# Side-chain preferences of a minibinder against a Nonomuraea isochorismatase-like protein

A cysteine, surrounded by aromatic and aliphatic side chains, marks the site studied here on an isochorismatase-like domain-containing protein from Nonomuraea. The binder is a 73-residue helical miniprotein. All structures and outcomes are computed, and none is confirmed by experiment.

Target sequence: MIALLVIDAQQEYSRTGALPVERFDQAISNIKRLLETARSSDVATVVHVRHISKVPGDRSFDAGSPGIDFVDEVRPAPDETVLTKHYIGSFSNPDLDRFLRSRQVDRVVICGFTSFICCDTTAREAVQLGYKVFYVDDAISEFSLGNITAQDLHRTVAAVQGAVFSTVTTTEDAVALLAGKM

Starting binder: DEDDVLILRLLDAMRLYAQNGGDDDEFQEELRDFYRFFRRIDGSDPEAVRRVMDILRSMFGVDFDEDDLDDDQ

Computed backbone of the complex, before any changes:
């Protein structure tokens, strides 16, 4: 079985959120394609990860804010698994590994936000837990850190992922994988 | 290049997080060192500094007192 992990596809990263990412619309469009394929596949399962800050009244990802809501185009279906995390690694919620094992998942496809925070950390955790990881480069994006551009962050994280952790791939190739055609 | 070094320091903090957890003293000290280095190369922009502190708090579960981190002593 293959799991599509949709990491933190939440309004806080949208144009109106507290942490707007670059290439948001492109990433969301690609995540939507991945979701559509996974939902119609006999070999795929979907997990949505939601980040919520531990700090009440926080400026970003506050539990009472619209920032924690999923982006409408990629919102979970009613029967799809949603797991909440409060830390950058998605496997910090122990239900994730338990769920994936219960579905006999051995391959994980990562998309969502951000490249250098939750996506990178989740990919590293998954590799250490024995999963084969596919990092969907064009379905992942990020914001800049001061003068460090989103482009430089994106490039560097993808290079590190591809060198030692993941198969860095595209939405097109990940769709074929999720469909059981590659 | 100082930008590449900053990114790699952040990724090394991620390694410590994965190894030791978010409450670990070594992880938190590495995030402090990342923040000090960030302040040195971009710290003249107070909006960028505030944004990085917000990210550290909301995503990493770490809350540094901004006044605890001297940038020009």
């Amino acid at each position: 079985m293959i799991a599509l992990l949709v990491i933190d596809a939440q309004q806080e990263y949208s144009r109106t959120g507290a942490l707007p990412v670059e290439r948001f619309d492109q990433a969301i469009s690609n995540i939507k394609r991945l979701l559509e394929t996974a939902r119609s596949s006999d070999v795929a399962t979907v997990v949505h990860v939601r980040h919520i800050s531990k700090v009440p009244g926080d400026r970003s990802f506050d539990a009472g804010s619209p920032g924690i809501d999923f982006v409408d185009e990629v919102r979970p279906a009613p029967d799809e698994t949603v797991l909440t995390k409060h830390y950058i690694g998605s496997f910090s919620n122990p239900d994730l590994d338990r769920f994936l094992r219960s579905r006999q998942v051995d391959r994980v496809v990562i998309c969502g936000f951000t490249s250098f925070i939750c996506c990178d950390t989740t990919a590293r955790e998954a590799v250490q837990l024995g999963y084969k990881v596919f990092y969907v480069d064009d379905a992942i994006s990020e914001f800049s850190l001061g003068n460090i551009t989103a482009q430089d962050l994106h490039r560097t994280v993808a290079a590190v992922q591809g060198a030692v952790f993941s198969t860095v791939t595209t939405t097109e190739d990940a769709v074929a994988l999720l469909a059981g055609k590659m | 290049d100082e930008d590449d070094v900053l990114i790699l320091r952040l990724l090394d903090a991620m390694r410590l997080y994965a190894q030791n957890g978010g409450d670990d003293d070594e992880f938190q000290e590495e995030l402090r060192d990342f923040y000090r280095f960030f302040r040195r190369i971009d710290g003249s922009d107070p909006e960028a500094v505030r944004r990085v502190m917000d990210i550290l708090r909301s995503m990493f579960g770490v809350d540094f007192d901004e006044d605890d981190l001297d940038d020009d002593q």

Binder helix 1 runs from target I148 to target Y87, helix 2 meets the loop at target N147, and helix 3 lies against target H51, R59 and I117. Substitutions always refer to the binder. Each mutant is built on the running best and compared with it.

## Helix 1 and the target's N147 loop

L6F/L11T/D42E scores below the starting design in the prediction. Beforehand, binder L6 packs against target I148, L11 makes only glancing contact, and D42 hydrogen-bonds to the side chain and backbone of target N147. The mutant cannot be placed reliably, so the responsible substitution is unknown.

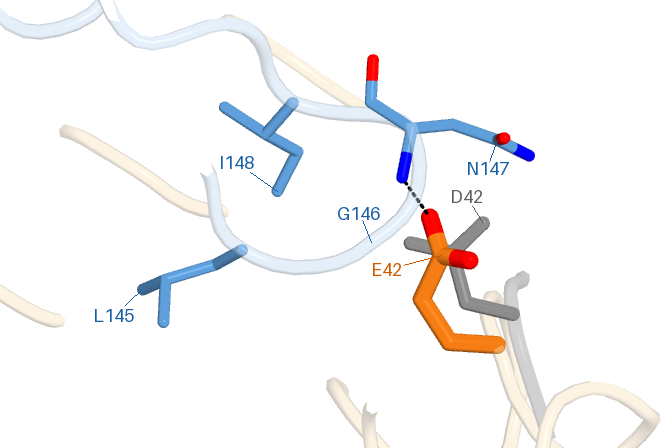
D42E beside target G146, N147 and I148, with the old side chain gray, the new one orange and target residues blue. Throughout, dashed lines are the polar contacts of just the one model drawn; the description keeps to bonds found in a majority of the models.

With R15Q/Y17F, the modelled interaction gets much stronger. Binder R15 has no stable partner, whereas Q15 hydrogen-bonds to target R124 and rests against F165. F17 keeps the tyrosine's contacts with target Y87, I88, G89 and T121. Removing a positive charge near an arginine and a hydroxyl from a packed ring could both help. This mutant becomes the running best.

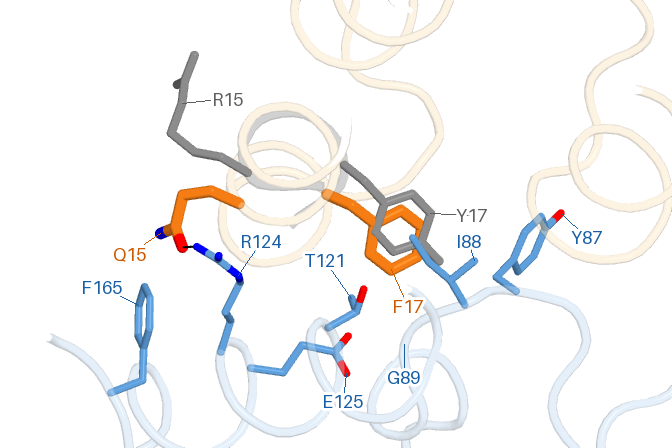
R15Q and Y17F near target Y87, I88, T121, R124 and F165.

## The pocket at target C118 and the end of helix 1

M59F comes out far behind in the prediction. Like the methionine, the new ring in helix 3 contacts target H51, F61, I117 and C118, and it adds packing on I88. Meanwhile, helix 1 loses contacts with target I148, T121 and R124, suggesting that the bulkier residue shifts the binder.

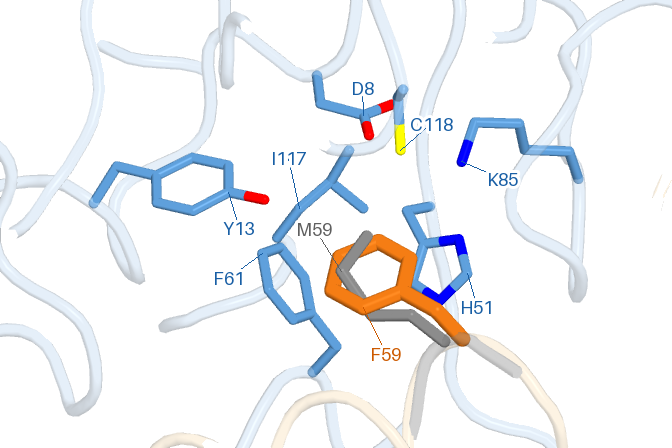
M59F among target H51, F61, I117 and C118.

Predicted affinity is much lower for A18F/Q19I. Binder A18 sits against target R124 and E125, while Q19 only brushes Q128. No dependable pose emerges for the mutant. A ring may not fit the alanine's space, and isoleucine suits a helix less well than glutamine.

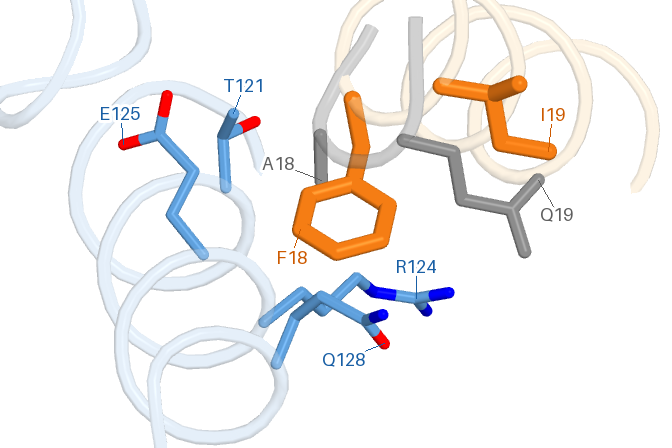
A18F/Q19I near target R124, E125 and Q128.

## Aromatic contacts and charged edges

F17R/F34Y/F60L is far less likely to bind, by the model. It alters three packed phenylalanines: binder F17 by target Y87 and I88, F34 on target L145, and F60 on target I88 and I117. The resulting placement is uncertain, though a charge at the largely nonpolar position 17 is a plausible liability.

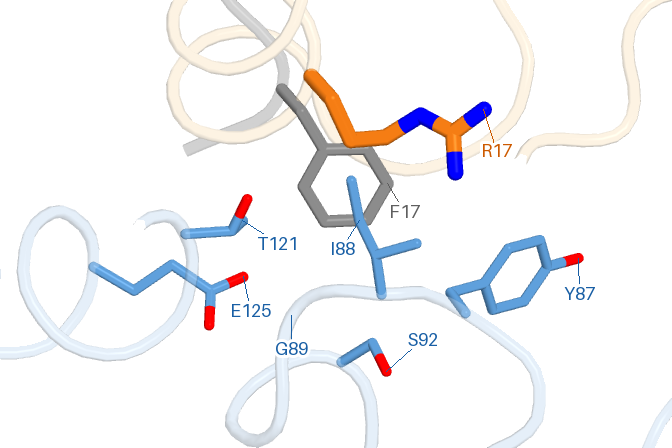
F17R beside target Y87, I88, G89 and T121.

V52I/D54E weakens the modelled interaction. In helix 3, I52 retains the valine's contact with target L145. E54 still touches target R59 but loses the aspartate's salt bridge, perhaps because the longer side chain misplaces the carboxylate.

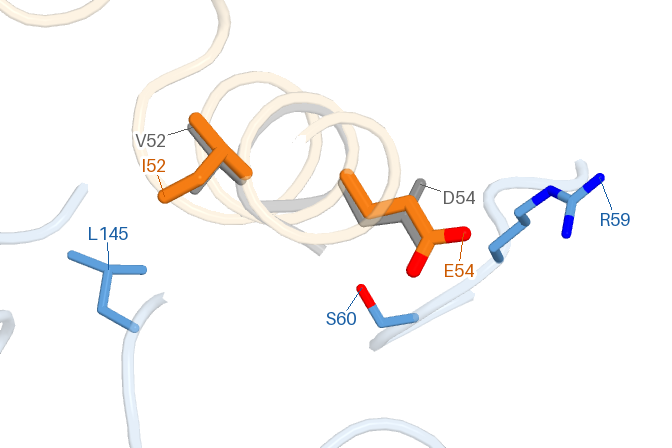
V52I and D54E with target L145, R59 and S60.

F34M/D42F/R57E scores far below the running best in the prediction. Binder M34 loses hold of target L145, and F42 trades the hydrogen bonds to target N147 for packing on L145, G146 and I148. E57 replaces a salt bridge to target D58 with like charges in proximity. Any of these could contribute.

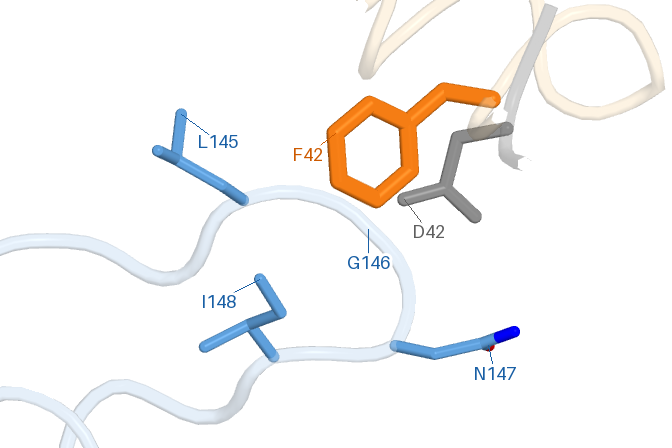
D42F against target L145, G146, N147 and I148.

## Helix 1 along target D120, T121 and R124

M14N raises predicted affinity. Binder M14 packs against target I88 and I117, whereas N14 hydrogen-bonds to target D120, T121 and the backbone of F116. The short amide apparently satisfies polar groups that methionine cannot. The substitution is carried forward.

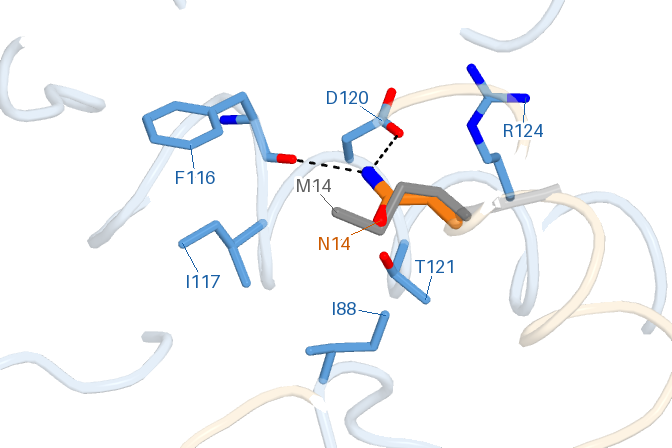
M14N among target I88, F116, D120 and T121.

With N14F, the modelled interaction gets much weaker. The ring packs against target I88, F116 and I117 but gives up all the asparagine's hydrogen bonds, and binder Q15 loses its bond to target R124. Taken with the methionine result, this suggests that polar pairing matters more here than hydrophobic bulk.

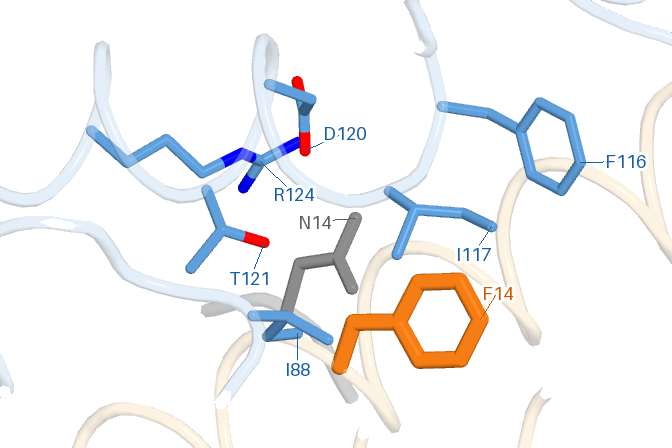
N14F near target I88, F116, I117 and D120.

L11V/F17I/Q19V comes out behind in the prediction. Binder V11 contacts target F116, D120 and R124 in place of V160, and position 19 remains peripheral. I17 keeps only target T121, losing Y87, I88, G89 and S92, so the missing flat ring is a likely contributor.

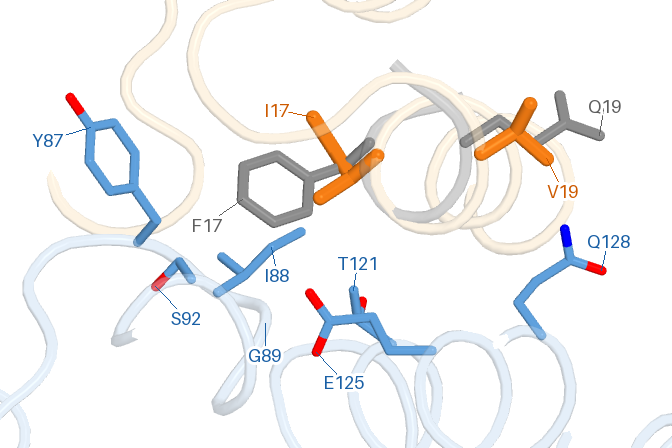
F17I and Q19V near target Y87, I88, T121 and Q128.

L11W/Q15W is less likely to bind, by the model. Binder W11 adds target T156 to the leucine's contact with V160, and W15 packs against target R124, Q128 and F165. The added surface apparently fails to repay the loss of the glutamine's hydrogen bonds to target R124 and Q128.

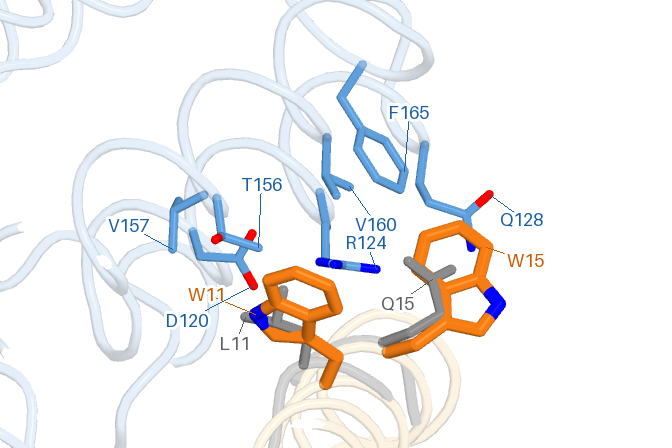
L11W/Q15W beside target R124, Q128, T156, V160 and F165.

For D3N/A18G, predicted affinity is much lower. Binder N3 touches target I148, as the aspartate does. G18 only grazes target E125, losing the alanine's packing on R124 and its backbone hydrogen bond to Q128. Glycine may also loosen the helix.

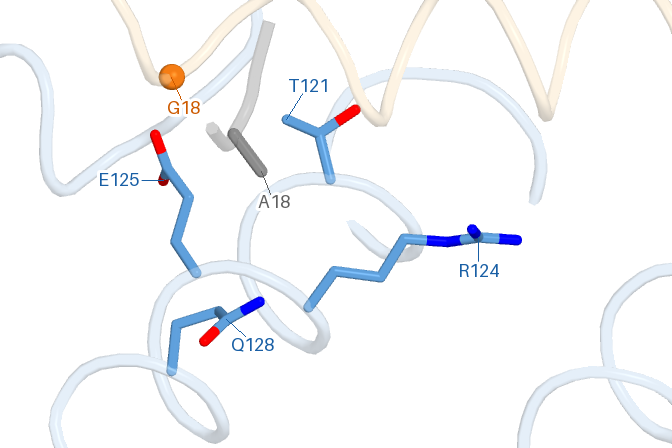
A18G near target R124, E125 and Q128.

## The target's I88 patch and the Q128 rim

F60S greatly weakens the modelled interaction. Binder F60 covers target I88 and I117, while serine merely skims H86 and Y87. The small polar side chain probably leaves this hydrophobic patch unfilled.

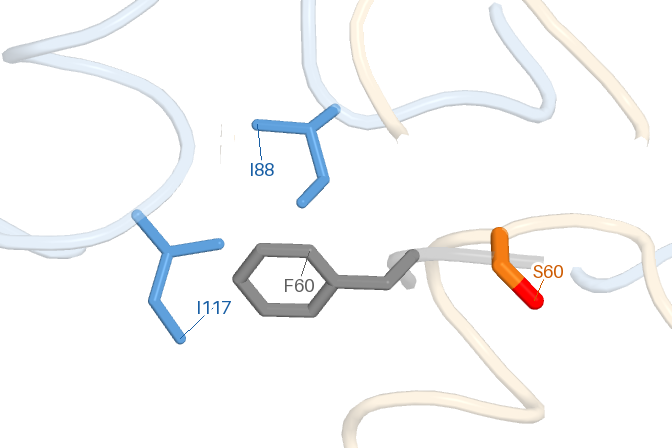
F60S beside target I88 and I117.

Q19G comes out far behind in the prediction. Binder Q19 hardly reaches target Q128, and the mutant has no reliable pose, so contacts do not explain the drop. Reduced helix stability is one possibility, consistent with the mutants carrying isoleucine or valine here.

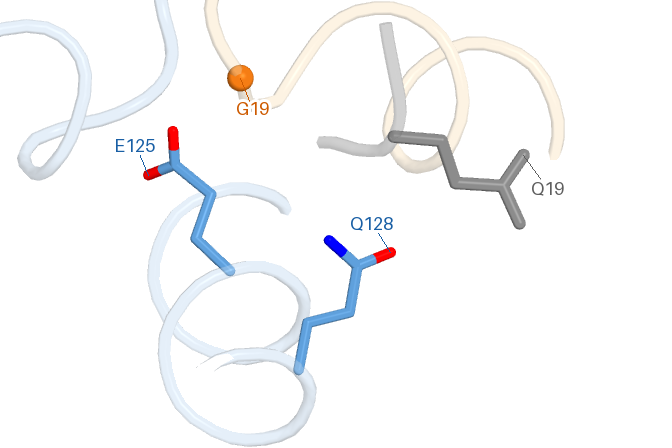
Q19G, laid onto the earlier design's pose, near target E125 and Q128.

## Loop contacts and nonpolar packing

With D3K/R51Q/M59F, the modelled interaction gets stronger. Binder K3 keeps the contact with target I148 and removes a negative charge that approaches target D152 in several earlier mutants. Q51 exchanges the arginine's packing on target F143 for packing on L145 and hydrogen bonds to the backbone of S144 and G146. F59 retains the methionine's contacts and reaches target C118.

Because M59F alone fares much worse in an earlier background, its value seems to depend on context, or the other substitutions outweigh its cost. All three are carried forward.

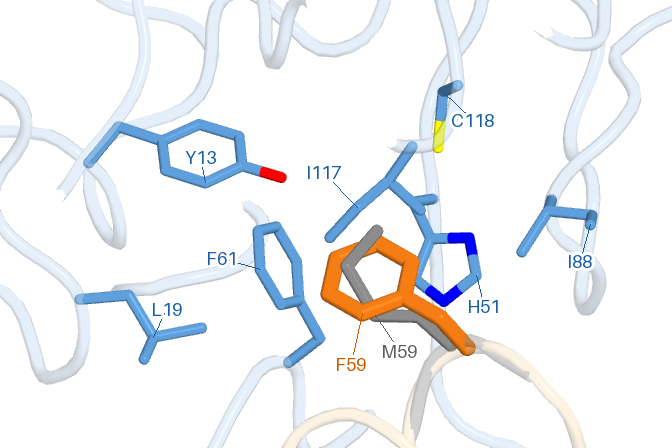
M59F among target H51, F61, I88, I117 and C118.

A18V/D42N/F60M leaves predicted affinity about the same. Binder V18 still packs against target R124 and E125 but lacks the backbone bond to Q128. N42 preserves both hydrogen bonds to target N147, and M60 holds target I88 while losing I117. The set appears tolerated, and the running best stays unchanged.

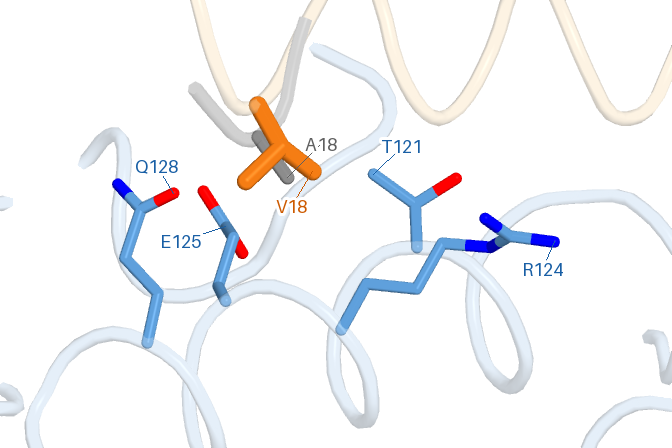
A18V beside target R124, E125 and Q128.

## What the target wants from a binder

The overall best design carries D3K/M14N/Q15 in a combination best written against the start as D3K/M14N/R15Q/Y17F/R51Q/M59F. It has a confidently modelled interface and scores far above the starting design in the prediction.

Best design: DEKDVLILRLLDANQLFAQNGGDDDEFQEELRDFYRFFRRIDGSDPEAVRQVMDILRSFFGVDFDEDDLDDDQ

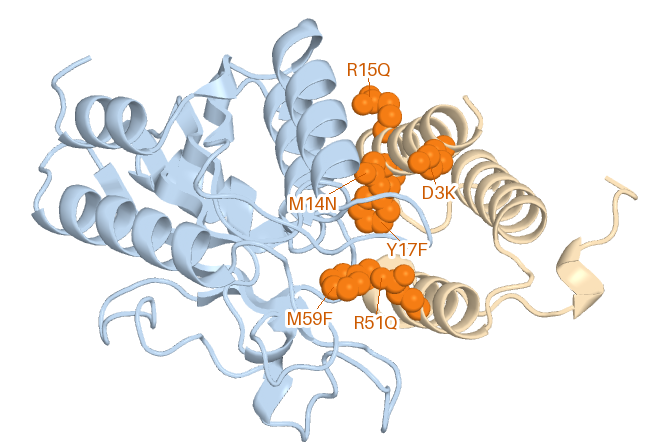
The final complex, with the target pale blue, the binder pale orange and side chains that differ from the start as orange spheres.

The predictions favor hydrophobic packing around a polar center. The clearest single preferences are asparagine at binder position 14, pairing with target D120, T121 and the F116 backbone, and a large nonpolar side chain at 60, over target I88. Evidence from combined substitutions supports phenylalanine at 17, glutamine at 15 beside target R124, and a small nonpolar residue at 18.

At the edges, the favored binder uses aspartate or asparagine at 42 for target N147 and glutamine at 51 for the neighboring loop backbone. Its D54 and R57 form salt bridges with target R59 and D58. Position 59 fills the pocket at target C118, where phenylalanine is favored only in combination.

The predictions argue against hydrophobic bulk at binder position 14, serine at 60 and glycine at 19, even though that position scarcely meets the target. Less certainly, they disfavor glycine or a large ring at 18, losing the ring at 17, and an acid facing target D58.